The binder covers a largely helical surface of its target, where a short glycine-containing loop leads into a methionine-rich helix. The target is a Parcubacteria group protein annotated as containing a Plasmodium falciparum erythrocyte membrane protein-1 N-terminal segment domain, and the binder is an antibody Fv. All complexes are modeled, and all binding outcomes are predicted rather than measured.

Target sequence: MGMFKNFLLRQTLKAKMKGVPEAEREKMLAMMEKNPEFFKKIGEEVQKKVKAGQGEMAATMVVMREHQAELQKLMKE

Starting design: VH: QVQLQQSGPRLVRPSQTLSLTCAISGDSISSRYSPWSWIRQSPSRGLEWLGRTYGYNPGRNDYAVSVKSRITVNPDTSRNQFTLQLNSVTPEDTALYYCARGGSGSLDLVFEYWGQGTLVTVSS VL: QSALTQPASVSGSPGQSITISCTGTSSDILFLNFVTWYQQHPDKAPKVLLYHPHGRASGVSSRFSGSKSGNTASLTISGLQAEDQADYHCSSVTPDLVEVFGGGTKLTVL

Numbering is sequential along each chain. Binder residues are labeled heavy or light, and unlabeled residues belong to the target.

The first round makes heavy D108L. The aspartate lies against target Gly55 and Met57 and hydrogen-bonds to the backbone of Glu56, Met57 and Ala58. The mutation is predicted to weaken binding greatly. No reliable pose emerges, plausibly because leucine cannot accept hydrogen bonds from the amides exposed at the start of the helix.

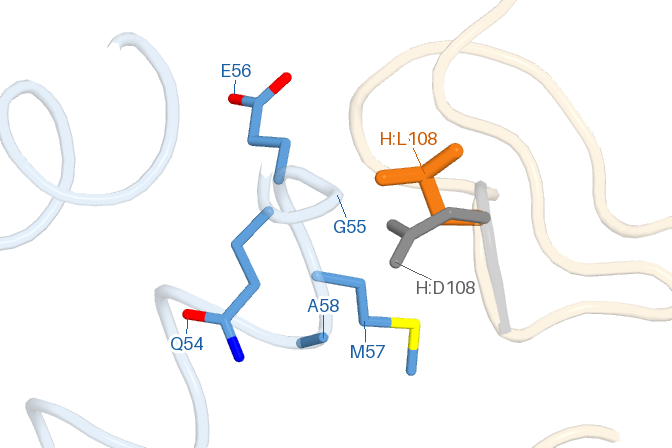
Heavy D108L overlaid on the earlier pose, with the old side chain gray, the new one orange and target Gln54 to Ala58 blue. The close-ups each come from a single predicted structure, whose polar contacts are dashed; the discussion ignores those that don't recur across predictions.

Light L97F replaces a leucine resting on Ala58 and Val62. Should it be adopted, the target is expected to be held far more weakly. The complex is not confidently modeled, and the ring may be too bulky for this spot.

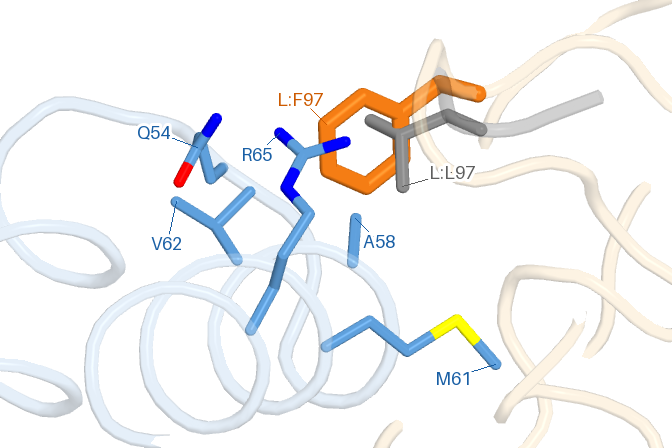
Light L97F beside target Ala58, Met61 and Val62.

The next round combines heavy S106Y/L109H with light I29N. The serine contacts Glu56, the leucine touches Met57 and Ala58, and the isoleucine has no lasting contact. Compared with the working design, the set produces much looser predicted binding. Without a dependable pose, the loss cannot be assigned to one mutation.

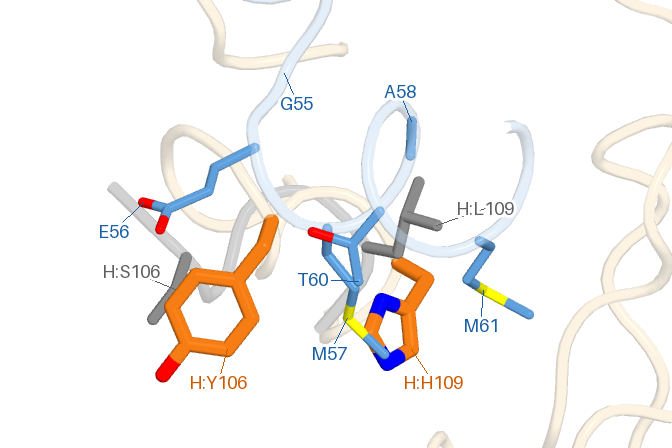
Heavy S106Y/L109H on the earlier pose, near target Glu56, Met57 and Ala58.

Light L30R changes a leucine lying against Met64, Arg65 and Leu71. Modeling estimates that binding is about unchanged, and the starting design stays. The arginine finds no stable partner and the binder shifts, suggesting that the leucine's contacts are dispensable.

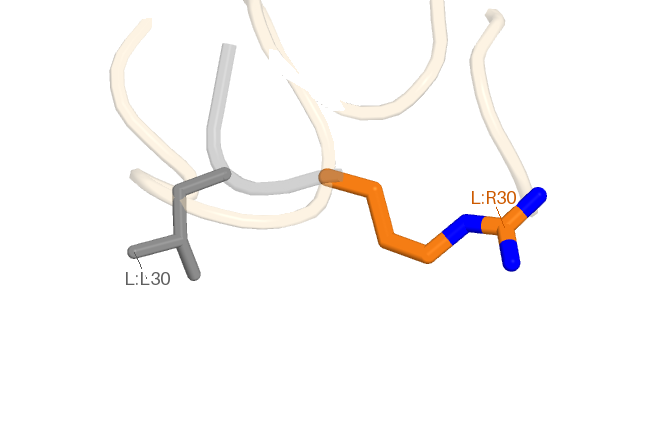
Light L30R, with the old binder overlaid on the new pose.

Light P95L replaces a CDR-L3 proline that touches Arg65. It strengthens predicted binding and enters the working design. Leucine reaches Met61 and Gln68 as well as Arg65, so the gain probably comes from covering more of the helix with a nonpolar side chain.

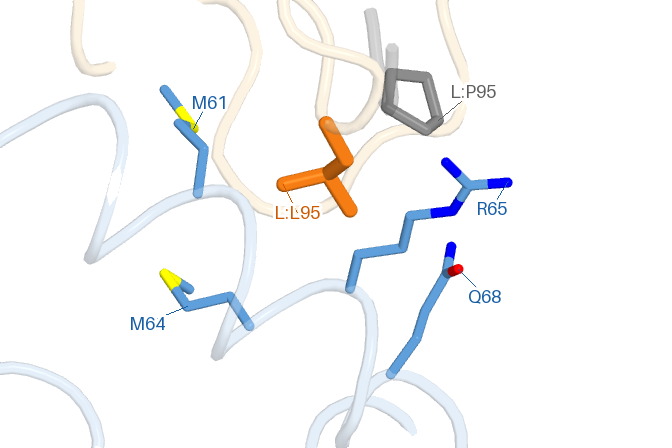
Light P95L among target Met61, Met64, Arg65 and Gln68.

Heavy L109F alters the leucine on Met57 and Ala58. With this mutation, the target is expected to be held much more weakly. No trustworthy pose results, perhaps because a rigid ring cannot fit where the branched side chain sits.

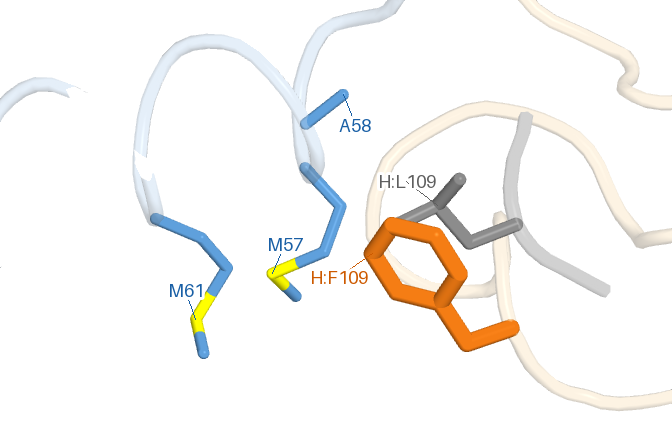
Heavy L109F beside target Met57, Ala58 and Met61.

Heavy G105R replaces a CDR-H3 glycine that only grazes Glu56. Against the working design, it produces tighter computed binding and is kept. Arginine lies against Val50 and Glu56, forming a salt bridge and a backbone-to-backbone hydrogen bond with the glutamate. Nearby contacts rearrange, and heavy Val110 now meets Met57. Filling unused space likely contributes to the gain.

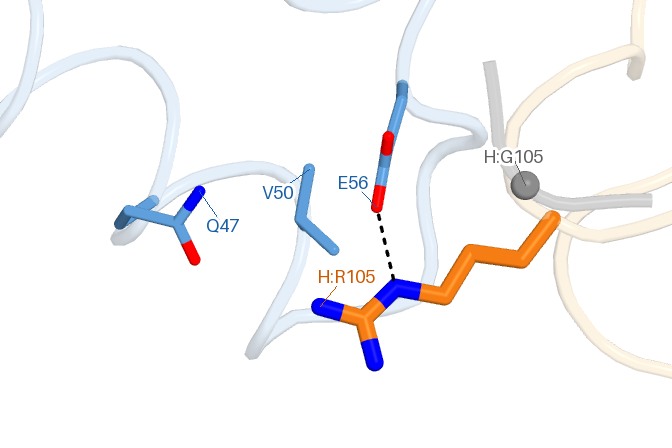
Heavy G105R near target Gln47, Val50 and Glu56.

Light L30F/H54D/G55N follows. The leucine now touches Met61 and Met64, the histidine contacts Lys18 and hydrogen-bonds to its backbone, and the glycine has no regular partner. Modeling estimates that the set boosts binding, and all three mutations are carried forward. The aspartate forms a salt bridge with Lys18, while the other two new residues make no persistent contact. Charge pairing may help, but its effect is not isolated.

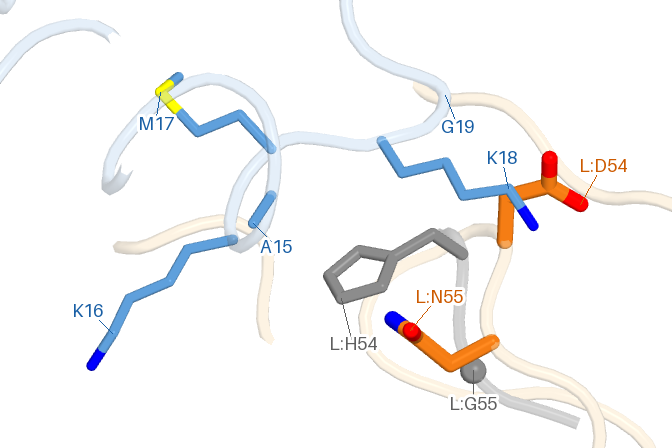
Light H54D/G55N beside target Ala15 to Gly19.

Light N33I changes an asparagine resting on Val20. It leaves predicted binding about as is and is not kept. Isoleucine contacts Met64 instead and light Phe30 reaches Leu71, while light Lys68 loses its salt bridge to Glu24. These shifts may cancel.

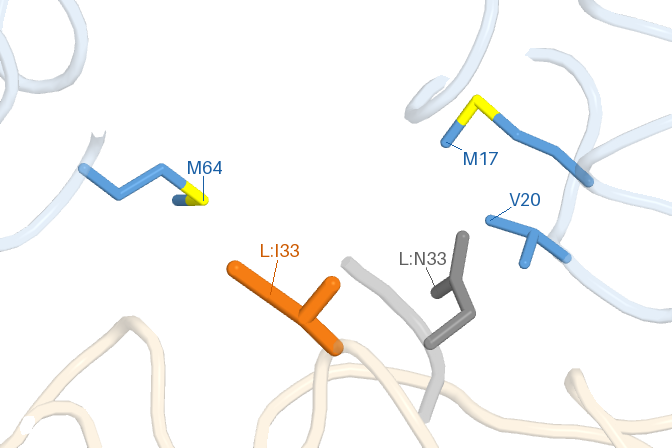
Light N33I with target Met17, Val20 and Met64.

Heavy D108N comes with light F31T/L97D. The aspartate holds the start of the helix, the phenylalanine covers Met61 and Met64, and the leucine touches Ala58, Met61 and Val62. Should these be adopted, a far weaker hold on the target is predicted. No pose is reliable. Polar groups on a nonpolar surface and the loss of charge at the helix start could both contribute.

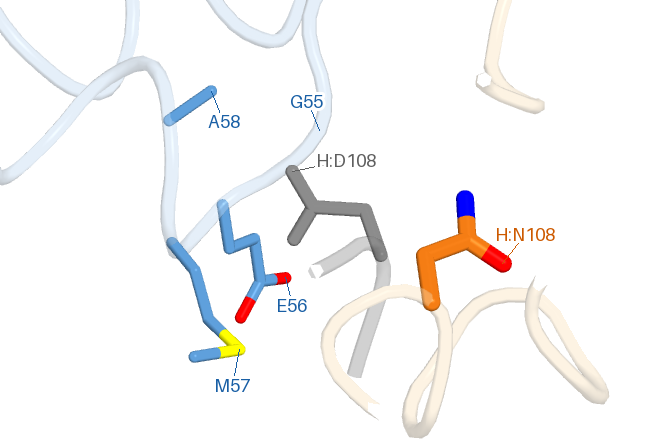
Heavy D108N on the earlier pose, beside target Gly55 to Ala58.

Heavy R105S/L109S is paired with light L95P. The arginine contacts Val50 and Glu56, heavy Leu109 touches Met57 and Ala58, and light Leu95 spans Met61, Met64, Arg65 and Gln68. Relative to the working design, modeled binding is far looser. The binder cannot be placed with confidence, possibly because all three side chains shrink and give up packing together.

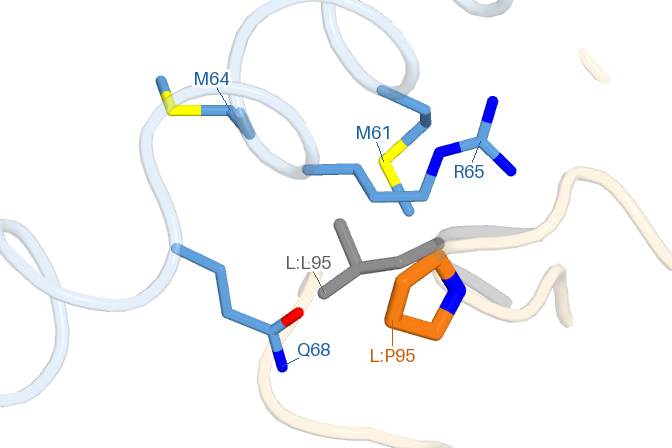
Light L95P on the earlier pose, near target Met61, Met64, Arg65 and Gln68.

Heavy D108F replaces the aspartate bonded to the backbone of Glu56 through Ala58. Modeling estimates sharply diminished binding and gives no settled pose. Phenylalanine adds bulk without a hydrogen-bond acceptor, which likely explains the loss.

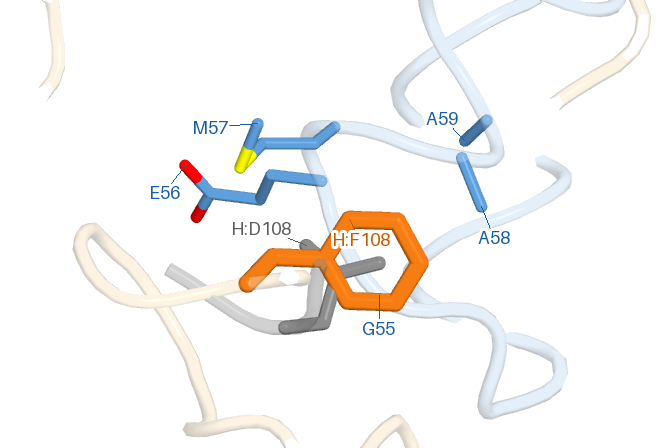
Heavy D108F on the earlier pose, beside target Gly55 to Ala59.

Heavy D108H exchanges the same backbone-binding aspartate for histidine. It greatly weakens predicted binding, and the pose is again uncertain. Although polar, the ring presumably cannot engage several amides as a compact carboxylate does.

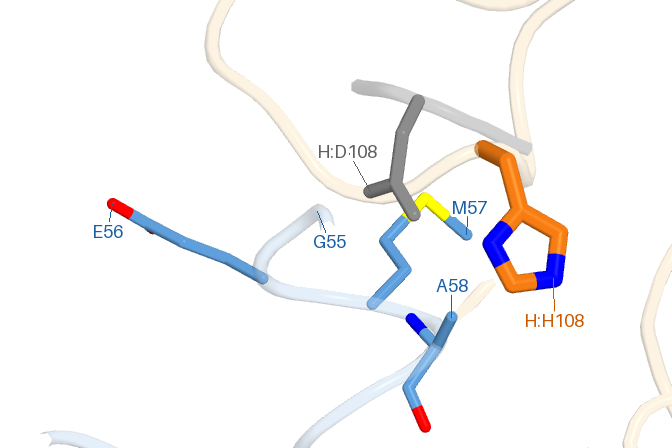
Heavy D108H on the earlier pose, beside target Gly55 to Ala58.

Heavy R105Y replaces the arginine that touches Val50 and pairs with Glu56. Were it adopted, the target would be held about equally tightly in the model, and arginine stays. Tyrosine preserves the packing and backbone hydrogen bond without the salt bridge, suggesting that these matter more than charge.

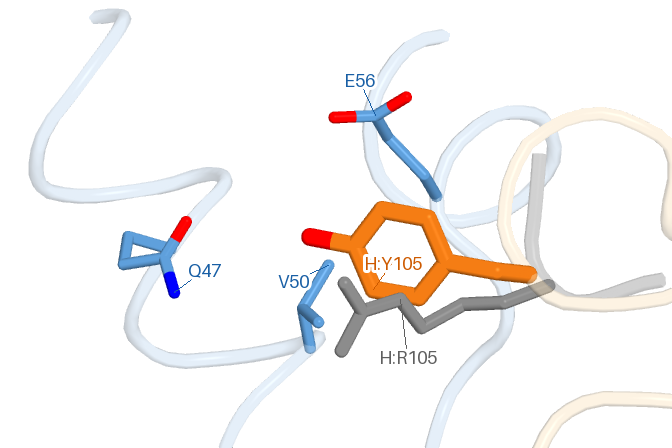
Heavy R105Y near target Gln47, Val50 and Glu56.

Heavy Y56T/V110W accompanies light V93L. The tyrosine hydrogen-bonds to the Gly53 backbone, heavy Val110 rests on Met57, and light Val93 brushes Met57 and Met61. Compared with the working design, the combination produces far looser predicted binding. There is no dependable pose to separate the possible causes, which include crowding around Met57 and the lost hydrogen bond.

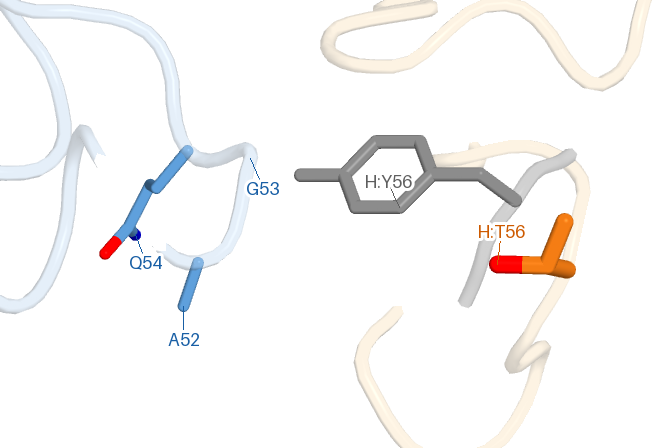
Heavy Y56T on the earlier pose, near target Ala52, Gly53 and Gln54.

Light N33V/D54G/L95I changes the asparagine on Val20, the aspartate paired with Lys18 and the leucine reaching from Met61 to Gln68. Modeling estimates little change in binding, and the set is not retained. Valine skims Met64, glycine makes a backbone hydrogen bond to Lys18, and isoleucine keeps the helix contacts except Gln68. The Lys18 salt bridge thus seems dispensable, although new contacts from light Ile29 and light Phe30 may compensate.

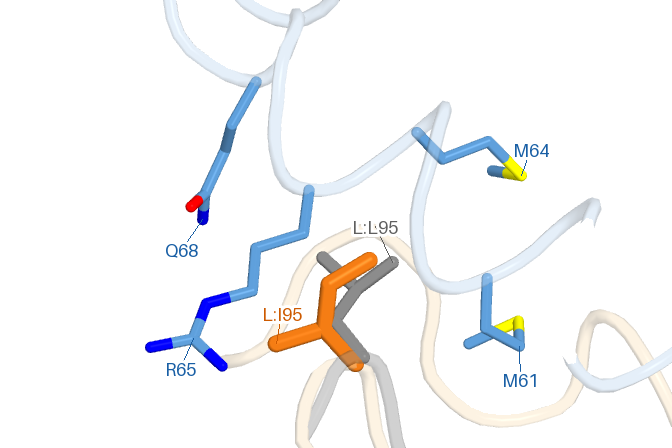
Light L95I among target Met61, Met64, Arg65 and Gln68.

Heavy Y56L/V110L is combined with light P53E. The tyrosine contacts Gly53, the valine Met57, and the proline Gly19 and Val20. Together the mutations are predicted to weaken binding severely. The binder shifts, neither leucine stays in contact, and the glutamate touches only Gly19. Light Phe34 also leaves Met61 and light His52 leaves Met57, so the damage appears widely spread.

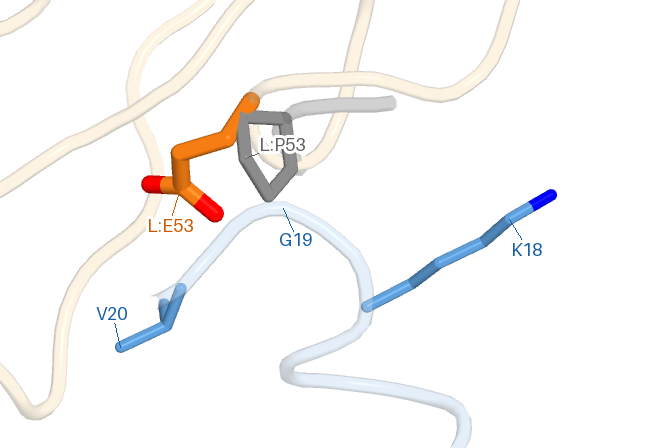
Light P53E beside target Lys18, Gly19 and Val20.

Heavy D108Y replaces the aspartate that holds the backbone of Glu56 through Ala58. Should it be adopted, the target is expected to be held far more weakly. No credible pose forms, and a hydroxyl on a large ring seems a poor substitute for the carboxylate.

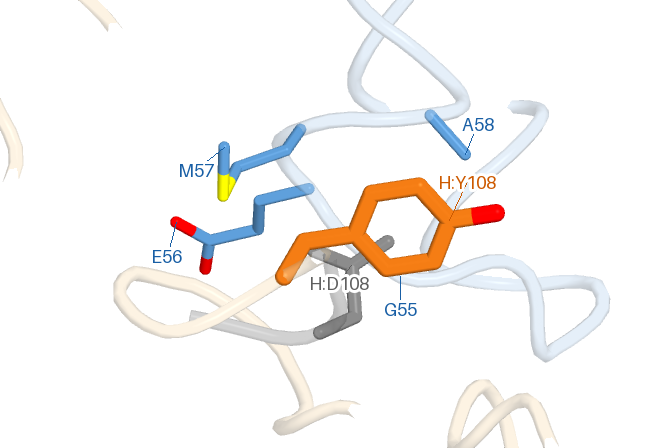
Heavy D108Y on the earlier pose, beside target Gly55 to Ala58.

The best design overall carries heavy G105R and light L30F/H54D/G55N/P95L. Its predicted binding is far better than that of the starting design, and its interface is modeled with moderate confidence.

Final design: VH: QVQLQQSGPRLVRPSQTLSLTCAISGDSISSRYSPWSWIRQSPSRGLEWLGRTYGYNPGRNDYAVSVKSRITVNPDTSRNQFTLQLNSVTPEDTALYYCARGGSRSLDLVFEYWGQGTLVTVSS VL: QSALTQPASVSGSPGQSITISCTGTSSDIFFLNFVTWYQQHPDKAPKVLLYHPDNRASGVSSRFSGSKSGNTASLTISGLQAEDQADYHCSSVTLDLVEVFGGGTKLTVL

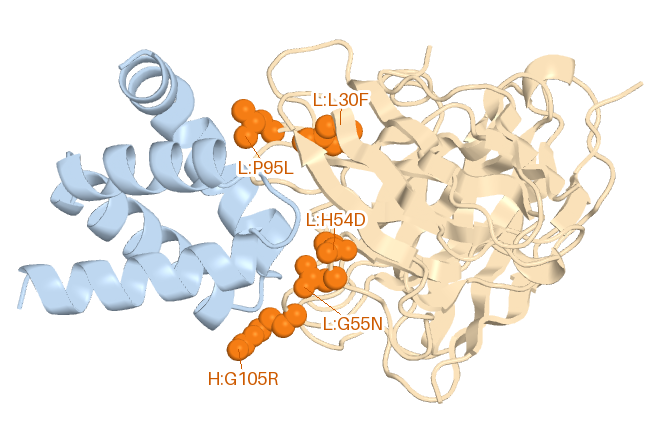
The final complex, with the target pale blue, the binder pale orange and side chains that differ from the start as orange spheres.

The predictions favor a binder that caps the target helix at Glu56 to Ala58 with heavy Asp108, where leucine, phenylalanine, histidine and tyrosine each fare far worse. Along the nonpolar face formed by Met57, Ala58, Met61 and Val62, they favor leucine over phenylalanine at heavy 109 and light 97. Light 95 does better with leucine than proline, and isoleucine appears tolerated in combination. Heavy 105 benefits from a large side chain lying against Val50 and Glu56, with or without charge. Light 30, 33 and 54 seem more permissive. The predictions disfavor replacing the capping aspartate and adding rings at the central leucines, along with combinations that make the nonpolar contacts polar or alter heavy Tyr56 and heavy Val110 together.